Interviewer: What surface does the binder cover on this target, a PucR family transcriptional regulator from Actinomycetes?

Designer: It starts on a largely hydrophobic helical face dotted with charges, and extends over nearby loops and the N-terminal tail. Both the structures and the effects we discuss are computed, by comparing predicted interfaces, and none is measured.

Interviewer: The target sequence is: MIDTSALHSAGTGPPVPAESSVEVDRIRRRFTELSVRAAEEAAGLVRRLLDELAEQLAQPSVPDLGAAVIPDQLAVLVFDIYAAGGGSDLTERLTALRRSLP

The starting design, a 92-residue minibinder, is: SEERIEEILRYARQLRRLIERGEPSEEAPRIIQKIADLVEDPAELERVFERIRREAEEEGFSFEDVEAFFLLIFRLLRFRRYQRGEEEEEEQ

In silico complex, binder last:
Amino acid sequence: MIDTSALHSAGTGPPVPAESSVEVDRIRRRFTELSVRAAEEAAGLVRRLLDELAEQLAQPSVPDLGAAVIPDQLAVLVFDIYAAGGGSDLTERLTALRRSLP
Amino acid sequence: SEERIEEILRYARQLRRLIERGEPSEEAPRIIQKIADLVEDPAELERVFERIRREAEEEGFSFEDVEAFFLLIFRLLRFRRYQRGEEEEEEQ
Repeated sequence: MIDTSALHSAGTGPPVPAESSVEVDRIRRRFTELSVRAAEEAAGLVRRLLDELAEQLAQPSVPDLGAAVIPDQLAVLVFDIYAAGGGSDLTERLTALRRSLP
Repeated sequence: SEERIEEILRYARQLRRLIERGEPSEEAPRIIQKIADLVEDPAELERVFERIRREAEEEGFSFEDVEAFFLLIFRLLRFRRYQRGEEEEEEQ
């Protein structure tokens, strides 16, 4: 039996603000533009934020499933943060992350 | 339906094989999306996950990575259902 208790915490906070959605989409697009090597570097940078968001949600570290799924992992964690009501400053953090990508 | 669950299982087994071979390719996100599109009820995905878990254990493969991918699919399913609720007009 899989533990889905963390999945039941959604739905009480606001939806993802447009500003955060835009930044997630820009990061996703950047990953489609990068070479394999650059995407691996970018994945390392995004993972730092993923780990911080997972810690905020009291979840285990986000597993490394390869660079190809990093944008999906980011999207779901950003959604989970806002659903839990904890998204203050998240847009700024996403923008800083996007600007740091190769 | 039984046909839909069998189709989900086929994709789930493909995903498991990609995971077991190491670094998943661009195929993994596509397979994840296919599974999320097919699942109508989270209980269906739970049943599929349990079967894949047992198969992996019987074959002696690591379950940790398989579980991580399934948790990602569960989160994507919830995310997409939330978006559908916001995009759909209020029901009559």

Mutations are always in the binder, and each mutant is compared with the working design, the best so far. What about p.Arg78Leu with p.Tyr82Phe?

Designer: Both sit in the binder's fourth helix against target Phe79, with Arg78 also touching target Leu7 and Tyr82 target Pro15. The predicted effect is negative. The mutant has no reliable placement, so I can only suggest that the lost charge or hydroxyl matters.

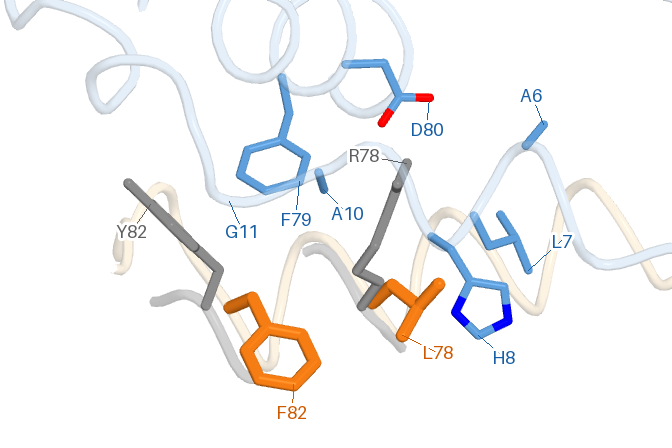
p.Arg78Leu and p.Tyr82Phe overlaid on the earlier pose near target Leu7, Phe79 and Asp80, with old side chains gray, new ones orange and target residues blue. Dashes in these pictures mark polar contacts in a single prediction; a bond that most other predictions lack is treated as absent in the text.

Interviewer: And p.Phe74Ser with p.Arg78Met?

Designer: Binder Phe74 lies against Ile2, Thr4 and Leu7 of the target's tail, and Arg78 shares that leucine. The pair is disfavored by the calculation, and its docking is uncertain. Serine may offer too little hydrophobic surface, though the methionine could also be responsible.

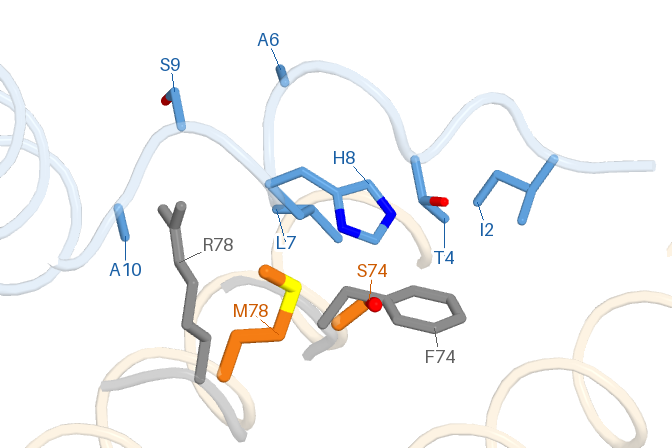
p.Phe74Ser and p.Arg78Met on the earlier pose, beside target Ile2, Thr4 and Leu7.

Interviewer: What happens with p.Glu46Arg and p.Phe79Pro?

Designer: Glu46, in the binder's third helix, grazes target Ile2 and Thr4, while binder Phe79 rests on target Ala75 and Phe79. This mutant comes out behind in the prediction. With no dependable pose, I cannot separate the charge reversal from the loss of the aromatic ring.

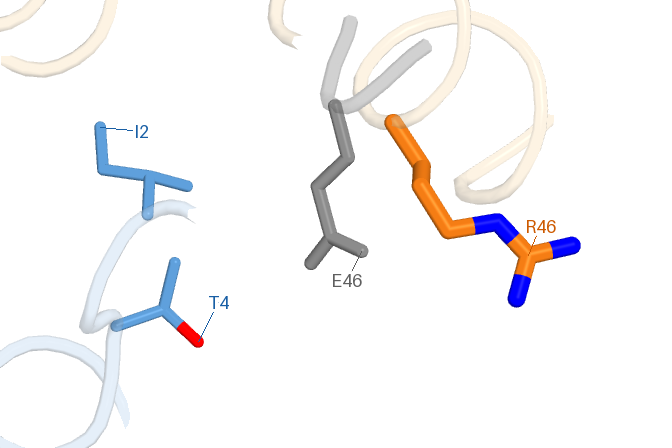
p.Glu46Arg superimposed on the earlier pose, with target Ile2 and Thr4.

Interviewer: How about p.Phe79Trp with p.Tyr82Asp?

Designer: The two original rings both meet target Phe79. The modelled interface deteriorates, and no clear binding mode emerges. Aspartate would plausibly be a poor neighbour for target Pro15 and Phe79, but tryptophan's bulk is another candidate.

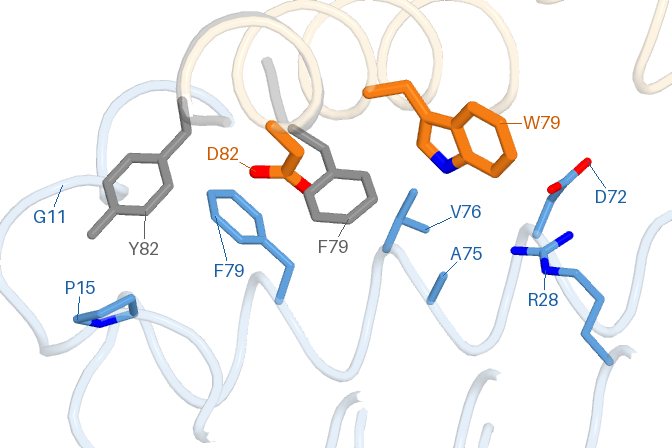
p.Phe79Trp and p.Tyr82Asp on the earlier pose, near target Pro15, Ala75 and Phe79.

Interviewer: Take p.Pro29Glu with p.Glu86Ala.

Designer: Pro29, in the binder's second helix, sits on target Ala68 and Val69, and Glu86, in a loop, brushes target Pro15. The mutant is predicted to bind worse. Its position is unresolved, though a glutamate at 29 might be repelled by nearby target Asp72.

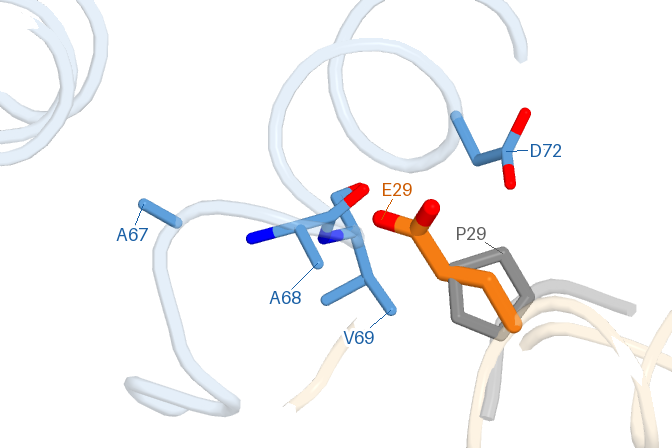
p.Pro29Glu overlaid on the earlier pose, with target Ala68, Val69 and Asp72.

Interviewer: What of p.Arg78Lys with p.Tyr82Ala?

Designer: These are again the binder residues spanning target Leu7, Pro15 and Phe79. The prediction puts the mutant behind, without a trustworthy pose. Lysine keeps the charge whereas alanine discards the whole ring, so I suspect the alanine, but neither is tested alone.

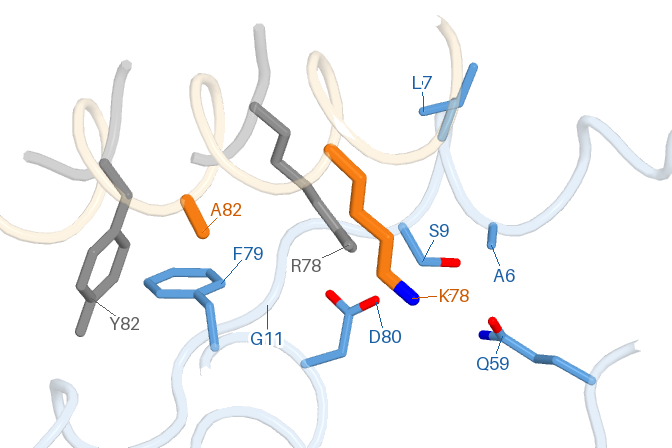
p.Arg78Lys and p.Tyr82Ala near target Leu7, Phe79 and Asp80.

Interviewer: And p.Arg75Thr with p.Arg78Thr?

Designer: Binder Arg75 lies along target Leu7 and Val76, hydrogen-bonds to target Gln59 and forms a salt bridge with target Asp80. Arg78 touches target Leu7 and Phe79. The effect is predicted to be negative, with the docking left in doubt. Threonine is short and uncharged, so it probably cannot replace what Arg75 does.

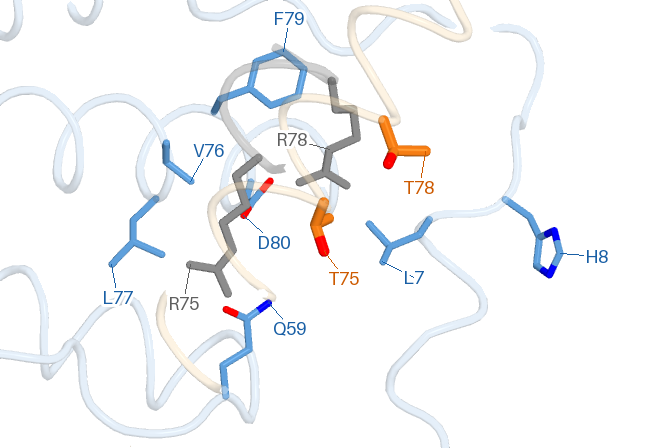
p.Arg75Thr and p.Arg78Thr with target Gln59, Val76, Phe79 and Asp80.

Interviewer: What does the prediction make of p.Phe49His with p.Arg53Gln?

Designer: In the binder's third helix, Phe49 leans on target Ile2, and Arg53 only skims target Met1. The calculation disfavors the pair and gives no firm placement. A more polar ring may suit the isoleucine less well, or support the binder's own fold less.

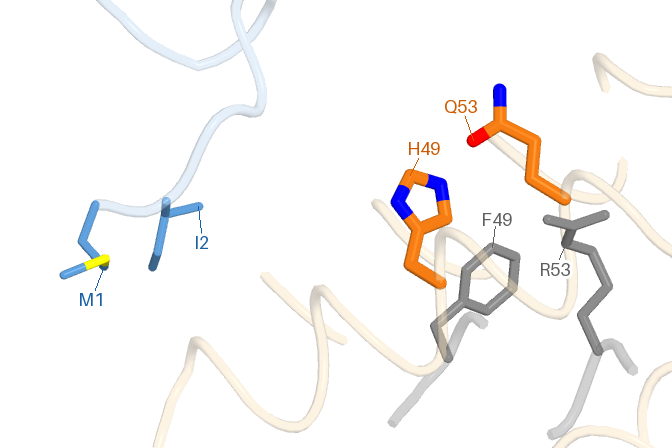
p.Phe49His and p.Arg53Gln beside target Met1 and Ile2.

Interviewer: How do p.Glu26Leu, p.Glu46Asp and p.Leu72Val fare together?

Designer: Binder Glu26 grazes target Ala68, Glu46 grazes the target's tail, and Leu72 presses on target Gln73. The modelled interface deteriorates, leaving no credible pose. Valine has less reach than leucine and is less suited to helices, which is one possible cause among three changes.

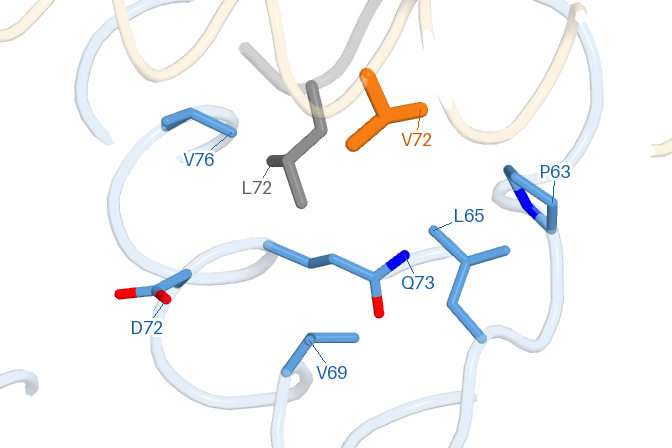
p.Leu72Val on the earlier pose, with target Val69, Asp72, Gln73 and Val76.

Interviewer: Consider p.Phe49Lys with p.Phe79Pro.

Designer: Binder Phe49 covers target Ile2, and binder Phe79 covers target Ala75 and Phe79. Binding is predicted to be worse. Two aromatic contacts go at once, and the pose is too uncertain to say which matters.

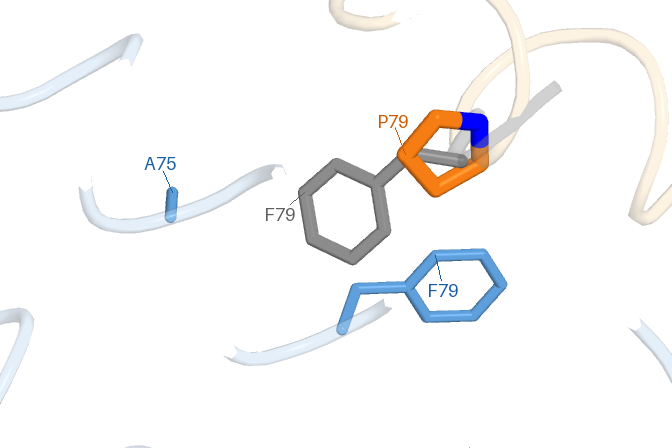
p.Phe79Pro overlaid on the earlier pose, beside target Ala75 and Phe79.

Interviewer: And p.Phe69Tyr with p.Phe79Pro?

Designer: Phe69, in the binder's fourth helix, rests against Leu65 in a target loop, and binder Phe79 has the contacts just described. The modelled interface improves greatly, and this becomes the working design. Tyr69 keeps the packing and adds a hydrogen bond to the backbone of target Leu65, while Pro79 still touches target Phe79. Binder Leu72 gains target Val69 and Asp72, and binder Pro24 leaves target Leu65. Since the proline also appears in two disfavored mutants, I infer that the tyrosine's hydroxyl anchors the loop, although it is never tested alone.

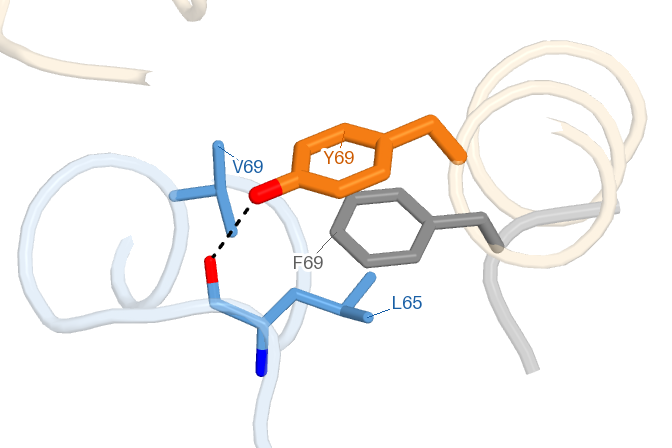
p.Phe69Tyr with target Leu65 and Val69.

Interviewer: From there, what about p.Arg16Leu with p.Glu26Arg?

Designer: Arg16, in the binder's first helix, has no lasting target contact, and Glu26 just reaches target Ala68. The predicted effect is positive, so both are kept. Arg26 hydrogen-bonds to the backbone of target Thr32 and Leu34, Leu16 makes no steady contact, and binder Leu72 loses target Val69. Arginine's length and ability to donate hydrogen bonds probably help, but the leucine could contribute through the fold.

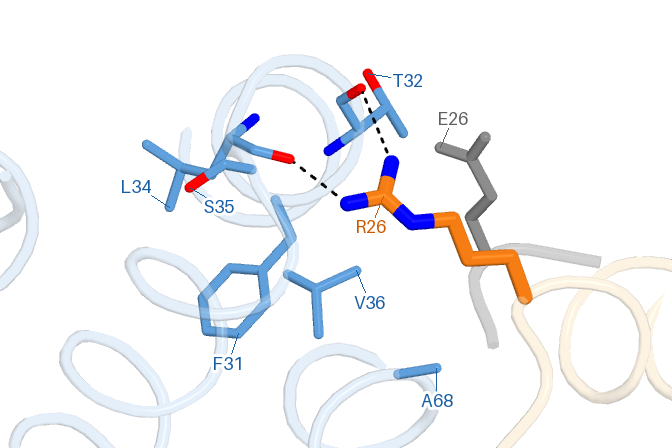
p.Glu26Arg with target Thr32, Leu34 and Ala68.

Interviewer: And p.Asp65Leu with p.Glu88Pro?

Designer: Binder Asp65 lightly touches target Leu65, and Glu88, in the binder's terminal loop, has no regular partner. The mutant comes out ahead in the prediction and becomes the working design. The new residues engage the target no more than the old ones, so contacts do not explain the gain.

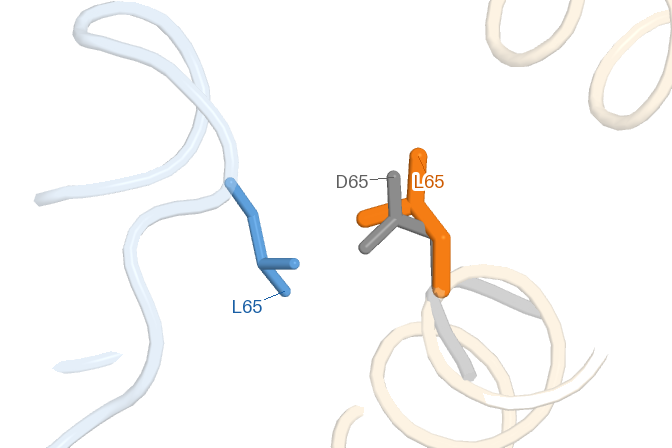
p.Asp65Leu beside target Leu65.

Interviewer: What happens with p.Pro29Ser and p.Ile32Leu?

Designer: In the binder's second helix, Pro29 now sits on target Ala68, and Ile32 brushes target Val69. The prediction is essentially unchanged, so the working design stays. Ser29 hydrogen-bonds to target Asp72, and binder Leu32 and Leu72 settle on target Val69. However, the pose shifts, and binder Tyr82 loses its packing on target Thr12 and its hydrogen bond to the backbone of target Gly13. Gains and losses may cancel.

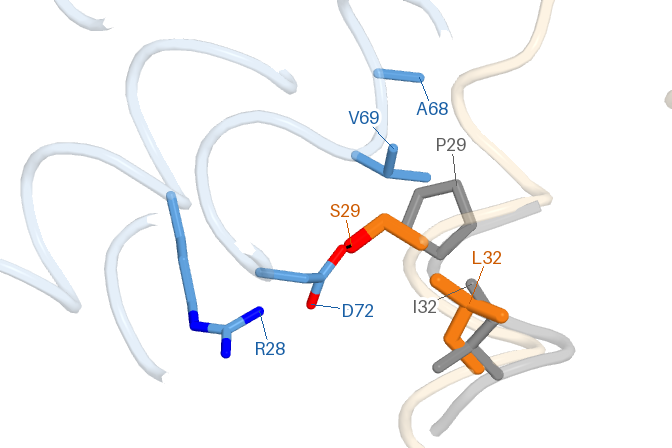
p.Pro29Ser and p.Ile32Leu with target Ala68, Val69 and Asp72.

Interviewer: How about p.Arg53Lys with p.Glu67Arg?

Designer: Binder Arg53 skims target Met1, and Glu67, in the fourth helix, lies against target Ile2. The mutant is predicted to bind far worse, and no convincing pose remains. The charge reversal at 67 is the more drastic change and so the likelier cause, but that is unproven.

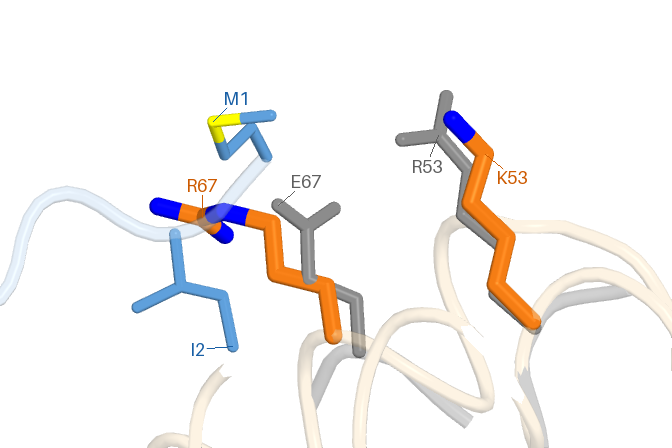
p.Arg53Lys and p.Glu67Arg on the earlier pose, beside target Met1 and Ile2.

Interviewer: What of p.Pro29Ser, p.Glu46Arg and p.Arg78Lys?

Designer: In the working design, Pro29 touches target Ala68 and Glu46 hydrogen-bonds to target Thr4. Arg78 lies on target Leu7 and Phe79 and pairs with target Asp80. The combination is favored by the calculation, and all three carry forward. Ser29 again bonds to target Asp72, Arg46 has no steady contact, and Lys78 keeps only target Phe79. Binder Leu72 regains target Val69, while binder Leu76 loses target Asp72, Tyr82 loses target Thr12, and Arg80 approaches the like-charged target Arg28. The serine's bond may help, but each of these mutations also appears in a mutant that makes no gain, so context seems to matter.

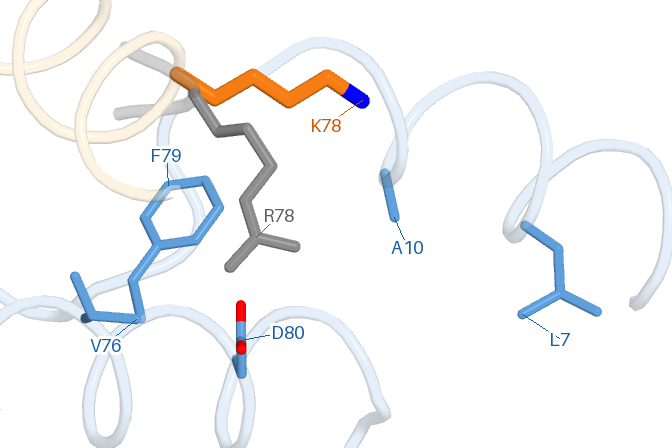
p.Arg78Lys with target Leu7, Phe79 and Asp80.

Interviewer: And p.Gln33Arg with p.Phe74Met?

Designer: Gln33, in the binder's second helix, hydrogen-bonds to target Asp72, and binder Phe74 no longer has a steady target contact. This mutant falls behind in the prediction. Arg33 forms a salt bridge with target Asp72 but also presses against positively charged target Arg28, which may offset it. Met74 has no regular partner, so any cost there might lie within the binder.

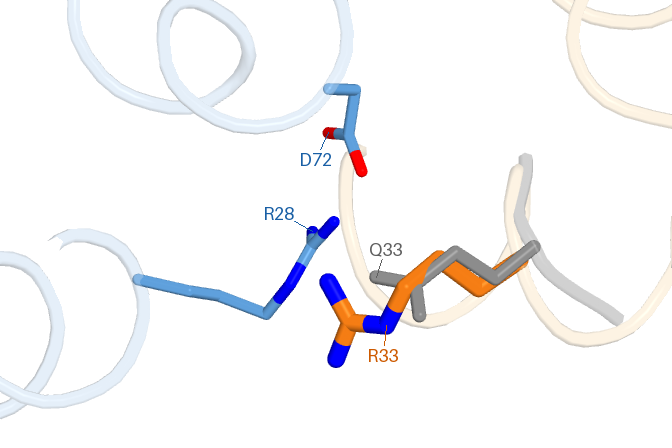
p.Gln33Arg with target Arg28 and Asp72.

Interviewer: What if p.Gln33Arg comes with p.Ala28Ile?

Designer: Binder Gln33 has that same hydrogen bond, and binder Ala28 grazes target Val69. The predicted effect is about neutral, and neither mutation is kept. Arg33 again meets both target Asp72 and Arg28, Ile28 still only grazes the valine, and binder Tyr82 gains a hydrogen bond to the backbone of target Thr12. Comparing the two Arg33 mutants, either Met74 is costly or Ile28 compensates for the arginine.

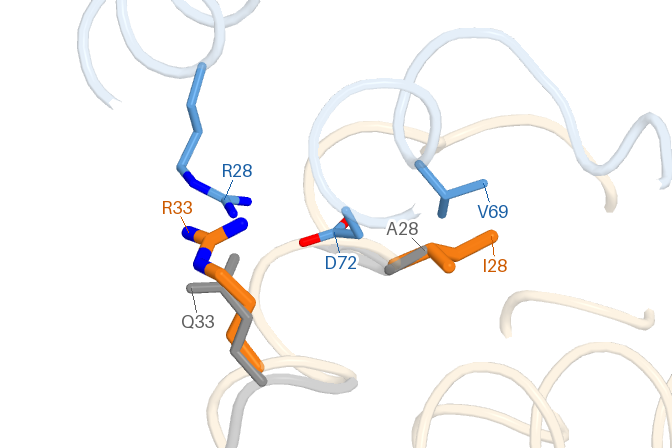
p.Ala28Ile and p.Gln33Arg with target Arg28, Val69 and Asp72.

Interviewer: Which design is best overall?

Designer: The one carrying p.Arg16Leu, p.Glu26Arg, p.Pro29Ser, p.Glu46Arg, p.Asp65Leu, p.Phe69Tyr, p.Arg78Lys, p.Phe79Pro and p.Glu88Pro. It is predicted to bind far better than the start, with a confidently modelled interface.

Its sequence is: SEERIEEILRYARQLLRLIERGEPSREASRIIQKIADLVEDPAELRRVFERIRREAEEEGFSFELVEAYFLLIFRLLKPRRYQRGEEPEEEQ

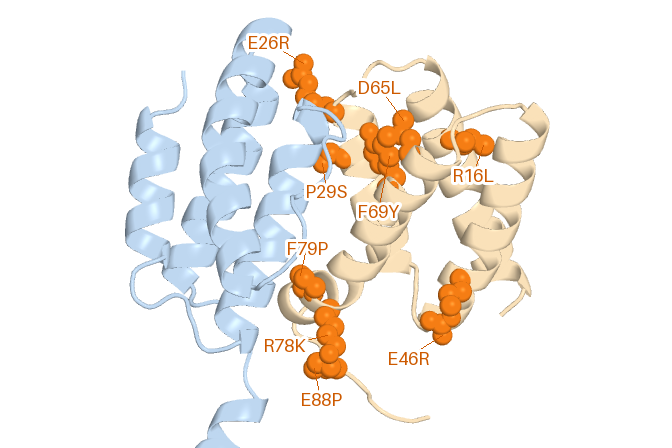
The whole final complex, with the target pale blue, the binder pale orange and side chains that differ from the start as orange spheres.

Interviewer: So what does this target want from a binder?

Designer: The predictions favor an interface carried mainly by the binder's fourth helix. At one end, Tyr69 offers a ring to target Leu65 and a hydrogen bond to its backbone. In the middle, Leu72 and Leu76 supply hydrophobic side chains for target Val69 and Val76, while long, positive Arg75 reaches target Gln59 and Asp80. At the other end, Lys78, Pro79 and Tyr82 gather around target Phe79, with the tyrosine's ring also covering target Pro14 and Pro15.

From the second helix, the predictions favor neutral hydrogen-bond donors, Ser29 and Gln33, for target Asp72. Arginine at 33 brings no net gain, perhaps because target Arg28 is so close. The starting contacts with the target's extreme N-terminus and the backbone bonds of binder Arg26 are not features of the final interface.

Changes to avoid in the binder include shortening Arg75 or Leu72, removing the ring of Tyr82, putting an acid at 29 and reversing the charge of Glu67. Each appears only alongside other mutations, so these cautions are inferences from the disfavored combinations.